A phenylalanine on a strand of bacterial inorganic pyrophosphatase, together with a nearby tyrosine and a second phenylalanine, gave this target an aromatic patch in a site otherwise rich in acidic residues. A 69-residue helical minibinder was varied against that surface. All structures and effects on binding described here were computed, and none has been tested at the bench.

Target sequence: MDVGVNPPEVVHAYIEITPFDLVKYEVDKSTGYMKVDRPQRTSSQPPALYGFIPRTYGGKRVSLLSPNAQRGDGDPLDICVISERPITRGEVFLNARVIGGLRMTDHGEADDKIIGVLENDEFWSYAKDISDLPDVLVERLKHYFCTYKLVEDEKSKITIEEVYNREKAMEVVNASIEDYNEEFGEE

Starting binder sequence: QSRYLIARRAGKEVVRRIMKKGYDDFFRDPEDRRLAARLIELARGLSRRELRVFLEDFARRMRRQMLFR

Computed backbone of the complex, before any changes:
């Protein structure tokens, strides 16, 4: 599976975590029927689809785009994909239109989160850039990524250094593709 | 600076080298074997909780990077 149909504008995303992954079922002891338990509250539940862009790599070029990073994180580039229709199964591929990103650093390593929209989503089709999204949605994404990692490590500062537009996000995607090709491409 | 972060960084380097040259060529190279041995030693120095997190992270990284080569 390559990076995408039209990178950096439209990329493939492999979704690892969905907002629905933590729904739990139980038997109602008073009636004997199965019922949906309340979704468990957890800081690890993303407000949108979360995964990575295949054939990307956090290396030197990615780190140079991040003022506070000293190196890339050595992982594929992370992506969060917004979809109006519920997608409840992880471990699926989808096409995402890149619209922006979140600049983050984790222990000196670049840890950007690309923000995209499901390519064929008609409800979100108007959003060409992250600035087109409702402010509350962007704030929920920022909050999730500031709190989703180990709670015991809260003393390590995890902040959103920048919310950047589509053009900067595409630069990061391109840098991660080039880093992948340098590390693992054939000559 | 922590023991965990040092082990995590060494693990990332092992994965990168395996991705680059393949499993067989990695283990034929004495320098790469020394790195693997260092990683094992670093992992032995981790607490049980740290080791679990490290192993999960290492396995996930291998899967993500190998799945789509």
């Amino acid at each position: 599976m390559d990076v995408g149909v039209n990178p950096p504008e439209v990329v493939h995303a492999y979704i690892e975590i969905t907002p629905f992954d933590l729904v739990k079922y139980e038997v109602d002891k008073s009636t004997g029927y199965m019922k949906v338990d309340r979704p468990q509250r957890t800081s690890s539940q993303p407000p949108a689809l979360y995964g990575f862009i295949p054939r990307t790599y956090g290396g030197k070029r990615v780190s140079l785009l991040s003022p506070n990073a000293q190196r890339g994180d050595g992982d594929p580039l992370d992506i969060c994909v917004i979809s109006e229709r519920p997608i409840t199964r992880g471990e699926v591929f989808l096409n995402a239109r890149v619209i922006g990103g979140l600049r983050m650093t984790d222990h000196g390593e670049a840890d950007d989160k690309i923000i995209g929209v499901l390519e064929n989503d008609e409800f979100w089709s108007y959003a060409k850039d992250i600035s087109d999204l409702p402010d509350v949605l962007v704030e929920r994404l920022k909050h999730y990524f500031c709190t989703y990692k180990l709670v015991e490590d809260e003393k390590s500062k995890i902040t959103i250094e920048e919310v950047y537009n589509r053009e900067k996000a595409m630069e990061v995607v391109n840098a991660s593709i080039e880093d992948y090709n340098e590390e693992f491409g054939e000559e | 600076q922590s023991r965990y972060l040092i082990a995590r960084r060494a693990g990332k380097e092992v994965v990168r080298r395996i991705m680059k040259k393949g499993y067989d060529d990695f283990f034929r190279d004495p320098e790469d074997r020394r790195l693997a041995a260092r990683l094992i030693e670093l992992a032995r120095g981790l607490s049980r909780r740290e080791l679990r997190v490290f192993l999960e992270d290492f396995a996930r990284r291998m899967r993500r990077q190998m799945l789509f080569r």

At the start, binder Phe68, in the C-terminal tail, lay against target Met1, Tyr14, Phe52, Pro54 and Phe93. From the binder's fourth helix, Arg61 formed a salt bridge with target Asp75, and Arg64 paired with target Glu16 and Asp78. Along its first helix, Arg8, Lys12 and Arg16 met further acidic side chains, while Met19 rested on target Phe184. Each variant was made from the best design so far, called the template, and compared with it. All swaps refer to binder positions.

The swap p.Leu67Met was predicted to boost binding. At the end of the fourth helix, leucine had only grazed target Tyr14, whereas methionine settled against it. Its longer, more flexible side chain probably reached the ring more easily. Met67 entered the template.

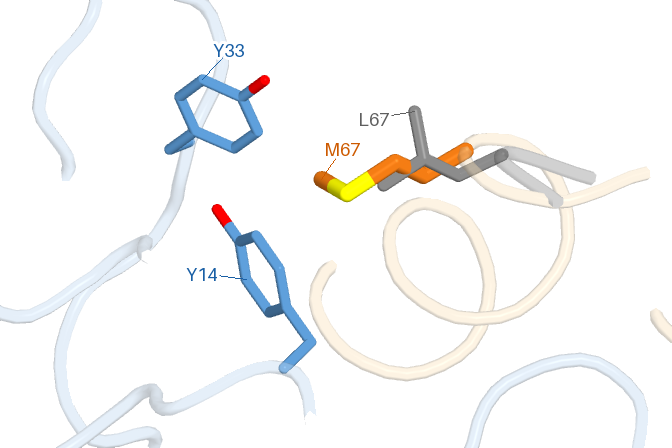
The p.Leu67Met swap beside target Tyr14 and Tyr33, with the old side chain in gray, the new one in orange and target residues in blue. Each close-up shows one of several predicted models, with close polar atoms joined by dashes; the text counts only contacts that most of the models share.

With p.Ala10Val + p.Glu56Arg, predicted binding stayed about the same. Position 10, in the first helix, had no stable target contact with either side chain. In the fourth helix, Glu56 had leaned on target Met34 and Asp37, and arginine gave up those contacts, suggesting that they were dispensable. The template was unchanged.

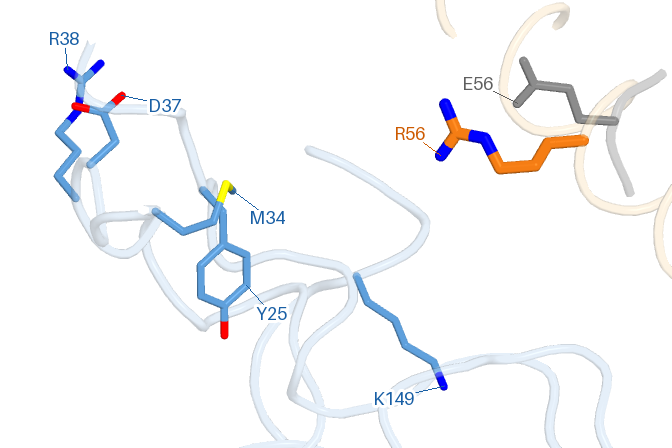
The p.Glu56Arg swap with target Met34, Asp37 and Arg38.

The variant p.Arg64Lys also made little predicted difference and was not kept. Lysine preserved the salt bridge to target Glu16 and the packing against target Phe52 and Pro76, but lost the bridge to target Asp78. Elsewhere, binder Arg8 lost both its pairing with target Asp106 and a like-charge approach to target Lys149. A positive charge on a long aliphatic stem seemed sufficient at position 64.

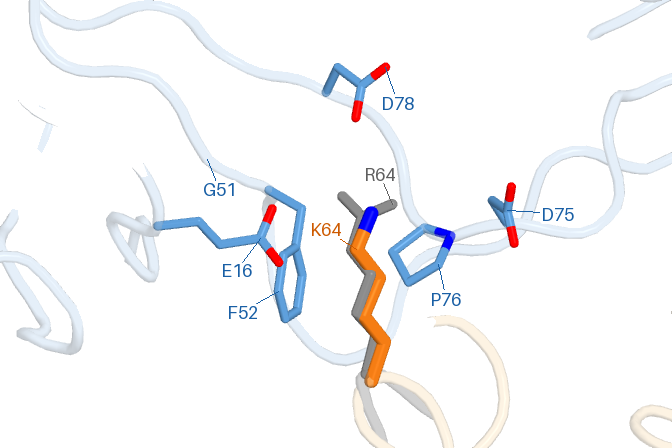
The p.Arg64Lys swap among target Glu16, Phe52, Pro76 and Asp78.

The predicted effect of p.Arg9Phe + p.Arg49Gln was negative, and the pair was dropped. Phenylalanine removed a first-helix charge that had sat near target Arg71, but found no lasting contact. Glutamine, in the fourth helix, gave up a salt bridge to target Glu152. That loss may have outweighed any relief from repulsion, although neither swap was tried alone.

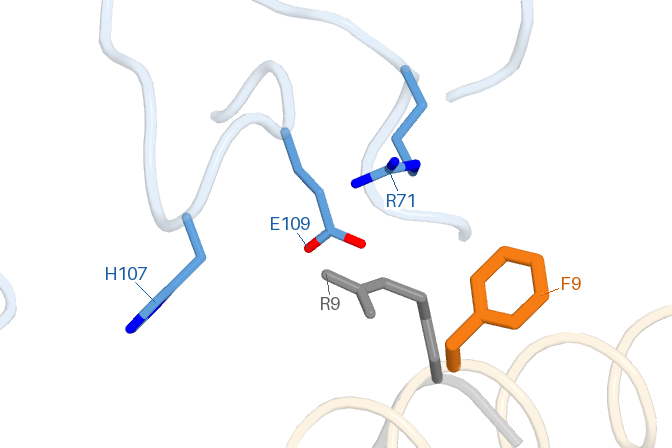
The p.Arg9Phe swap near target Arg71, His107 and Glu109.

The variant p.Met19Val + p.Glu56Arg was predicted to bind more tightly. The compact valine stayed against target Phe184, and neighboring binder Lys20 now touched that residue too. Arg56 again lost the contacts with target Met34 and Asp37. A smaller residue 19 may have let the first helix sit closer, but its contribution was not isolated. Both swaps were carried forward.

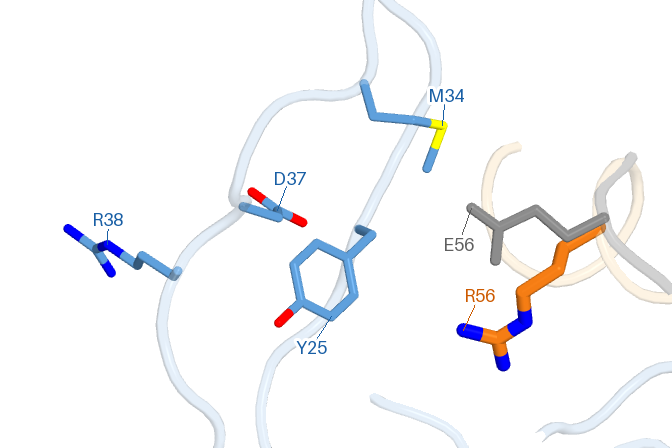
The p.Glu56Arg swap with target Tyr25, Met34, Asp37 and Arg38.

Introducing p.Ala59Phe left predicted binding essentially level. Neither side chain engaged the target steadily from this fourth-helix position, so the added ring apparently had nothing to pack against. The template kept alanine.

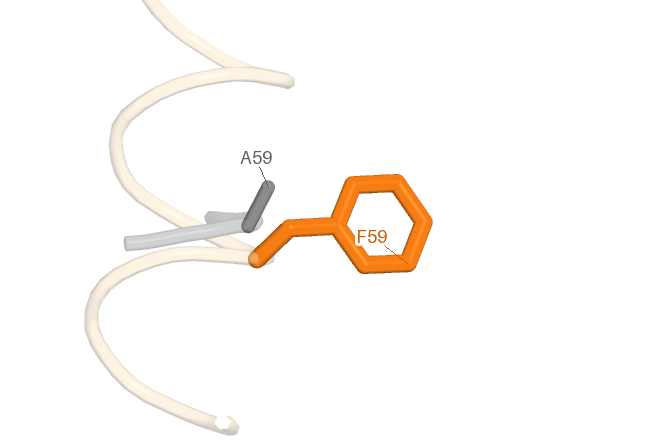
The p.Ala59Phe swap, with no target residue near enough to draw.

The swap p.Arg61Lys was expected to hurt binding, so arginine stayed. Both side chains lay against target Asp75 and formed a salt bridge with it, leaving the contacts unable to explain the difference. Arginine's broad guanidinium group may have offered the carboxylate a better geometry.

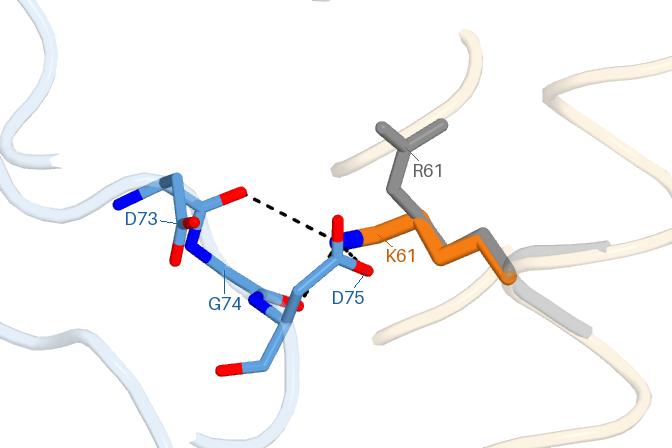
The p.Arg61Lys swap beside target Asp73, Gly74 and Asp75.

The combination p.Lys12Leu + p.Arg49Pro + p.Phe68Tyr was predicted to bind far more weakly and was discarded. In the template, binder Lys12 had bonded to the backbone of target Asp73 and paired with target Glu109, while binder Arg49 only brushed target Glu152. Binder Phe68 had covered the aromatic patch, its backbone hydrogen-bonded to target Arg55. The variant could not be placed reliably on the target, so its contacts were unknown. A lost charge, a proline within a helix and a hydroxyl in a nonpolar patch were all plausible causes.

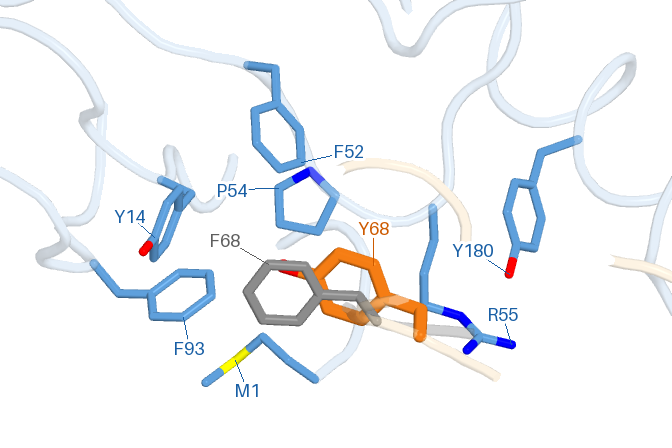
The p.Phe68Tyr swap among target Tyr14, Phe52, Pro54, Arg55 and Phe93.

For p.Arg63Phe + p.Gln65Leu, the predicted effect was strongly negative. On the fourth helix, Arg63 had made glancing contact with target Glu91, and Gln65 had touched target Pro76 while hydrogen-bonding to the backbone of target Gly74. Both replacements were nonpolar, but with no trustworthy arrangement of the complex, the damage could not be assigned to either. The template stood.

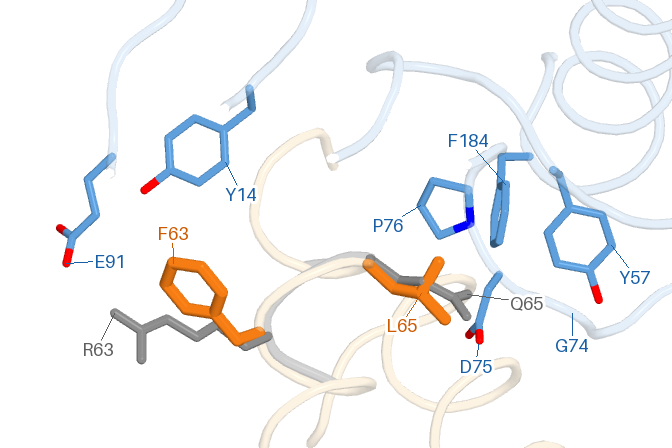
The p.Arg63Phe + p.Gln65Leu swaps with target Tyr57, Gly74, Pro76 and Glu91.

On its own, p.Phe68Leu was predicted to diminish binding sharply. Leucine still met target Phe52 and Pro54 and gained packing against target Arg55, Pro76 and Tyr180, plus a backbone hydrogen bond to that tyrosine. However, it lost target Tyr14 and Phe93. The new contacts apparently could not replace a flat ring spanning the aromatic patch, and Phe68 was retained.

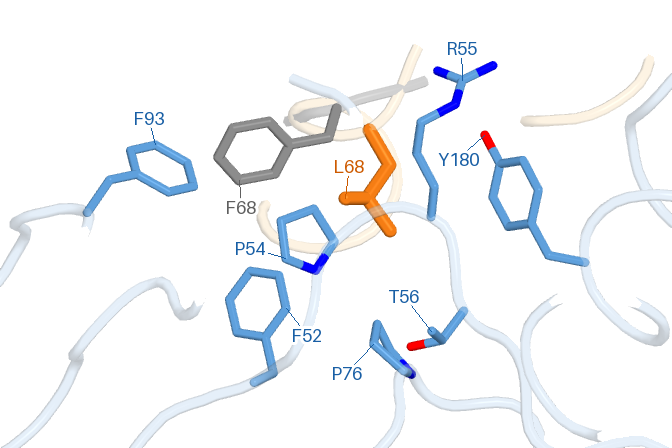
The p.Phe68Leu swap among target Phe52, Pro54, Pro76, Phe93 and Tyr180.

The pair p.Lys20Glu + p.Arg52Tyr was expected to hurt binding badly and was set aside. Glutamate lost the contact that binder Lys20 had made with target Phe184, while binder position 52 had no steady partner before or after. Binder Arg69 gained a salt bridge to target Glu186, without rescuing the variant. Removing positive charges and adding a negative one probably suited this acidic site poorly.

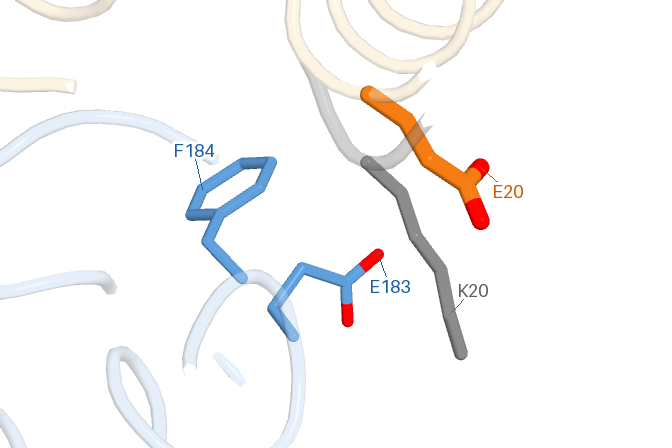
The p.Lys20Glu swap beside target Glu183 and Phe184.

The predicted effect of p.Val15Thr was neutral, and valine remained. These similarly shaped side chains both lacked a persistent target contact from the first helix, which probably left the new hydroxyl with little to contribute.

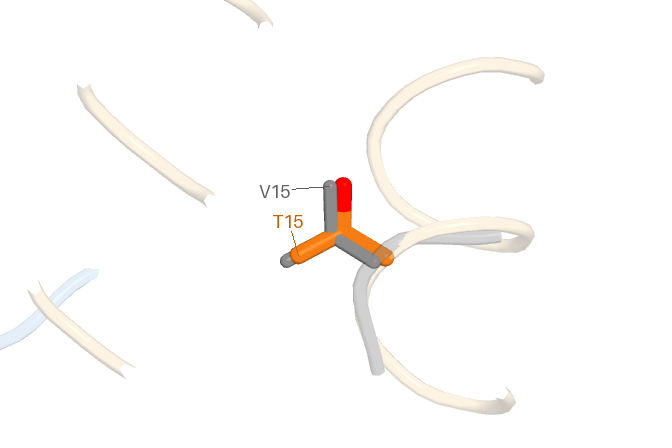
The p.Val15Thr swap, with no target residue within drawing range.

With p.Val19Leu, the binder was predicted to bind much more weakly. Leucine still rested on target Phe184, but the backbone hydrogen bond from binder Phe68 to target Arg55 disappeared. Since the earlier methionine had also belonged to a less favored design, a side chain larger than valine may have shifted the binder's seating. Val19 was kept.

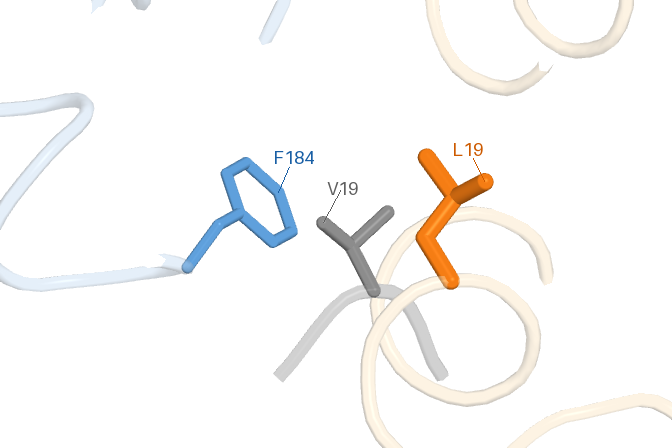
The p.Val19Leu swap next to target Phe184.

The swap p.Met62Leu was expected to help binding and joined the template. Neither residue made steady contact with the target, so the interface offered no direct explanation. Leucine might have improved the packing of the fourth helix within the binder.

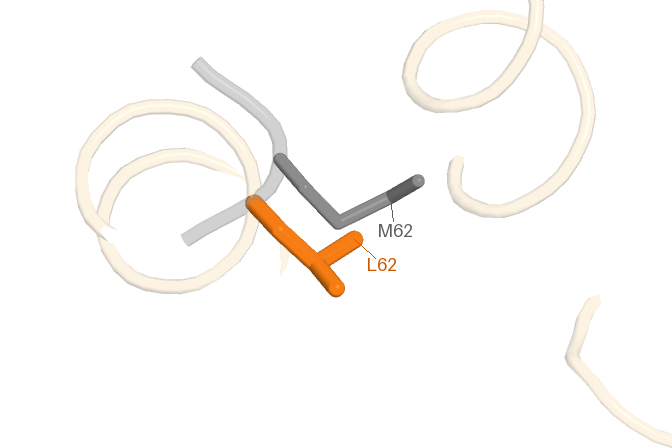
The p.Met62Leu swap, with no target residue close enough to show.

Tried on this new template, p.Val15Thr again produced no appreciable change in predicted binding. Position 15 still had no steady target partner, although binder Arg69 lost its hydrogen bond to the backbone of target Phe184. That bond seemed to matter little, and the swap was not adopted.

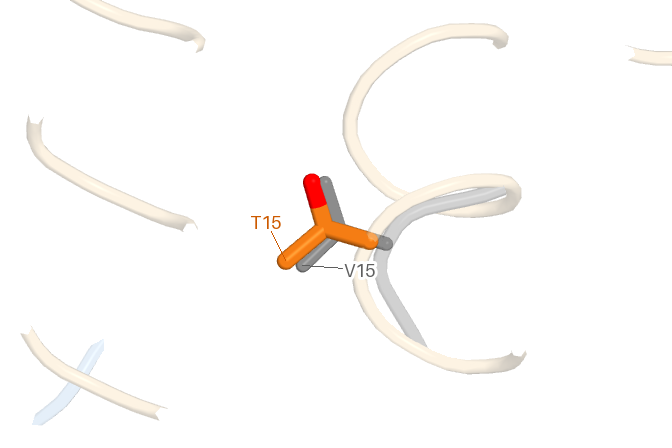
The p.Val15Thr swap, again with no target residue near enough to draw.

The predicted effect of p.Arg28Ala + p.Glu41Asp + p.Gln65Leu was positive, and all three were carried forward. Positions 28 and 41, in the second and third helices, had no stable target contacts before or after. Binder Leu65 lost glutamine's hydrogen bond to target Gly74 but stayed against target Tyr57 and Pro76, reasonable partners for a nonpolar side chain. No single swap could be credited. Still, leucine was tolerated here, hinting that its earlier poor showing had involved p.Arg63Phe or the different template.

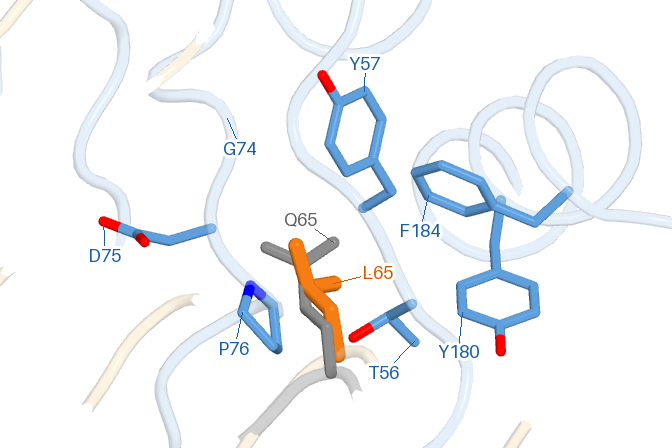
The p.Gln65Leu swap among target Tyr57, Gly74 and Pro76.

Predicted binding hardly moved with p.Ala36Leu. This third-helix position held no steady contact with the target as either alanine or leucine, and the template stayed as it was.

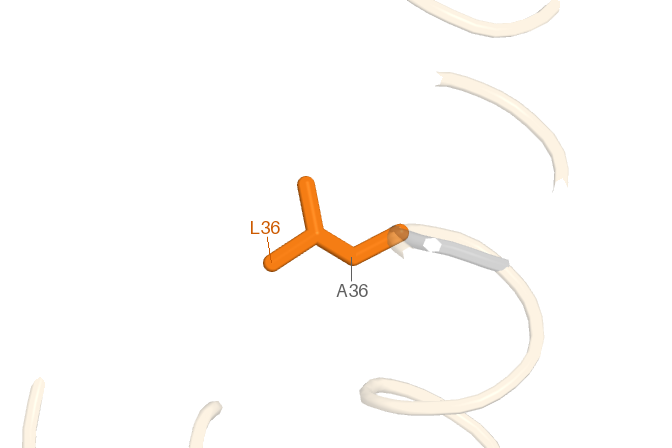
The p.Ala36Leu swap, with no target residue close enough to appear.

The best design overall carried p.Met19Val + p.Arg28Ala + p.Glu41Asp + p.Glu56Arg + p.Met62Leu + p.Gln65Leu + p.Leu67Met. It was predicted to bind far more tightly than the starting binder, and its interface was modeled with confidence.

Final binder sequence: QSRYLIARRAGKEVVRRIVKKGYDDFFADPEDRRLAARLIDLARGLSRRELRVFLRDFARRLRRLMMFR

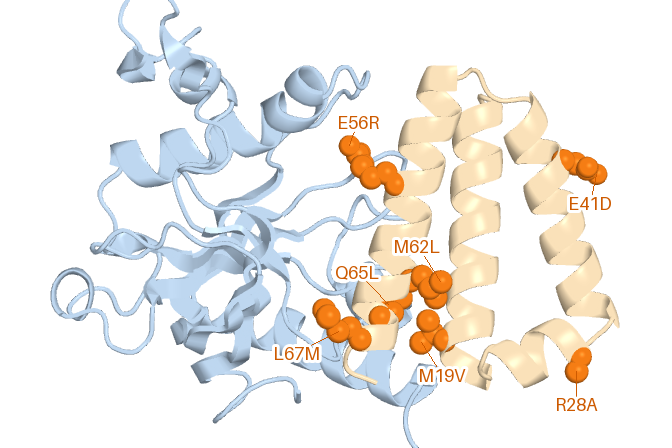
The whole final complex, with the target in pale blue, the binder in pale orange and side chains that differ from the start as orange spheres.

The predictions favored a binder that combined closely fitted nonpolar contacts with plenty of positive charge. At the aromatic patch, that meant phenylalanine at binder position 68, spanning target Tyr14, Phe52 and Phe93, with methionine beside it at 67. Against target Phe184, they favored a compact valine at binder position 19, flanked by Arg16 and Lys20. Leucine was accommodated at binder position 65 and preferred at 62, away from direct contact.

Around these contacts, the favored design met acidic residues with basic ones. Binder Arg8 and Lys12 paired with the target loop carrying Asp106 and Glu109. Binder position 61 did better with arginine against target Asp75, while position 64 accepted arginine or lysine. In the final model, binder Arg49, Arg56, Arg60 and Arg63 also bridged to target Asp153, Glu152, Glu16 and Glu91, respectively. The predictions argued against leucine at binder positions 19 or 68, lysine at 61, and combinations that stripped positive charge from the interface. Extra bulk at binder positions 36 or 59 brought no predicted benefit.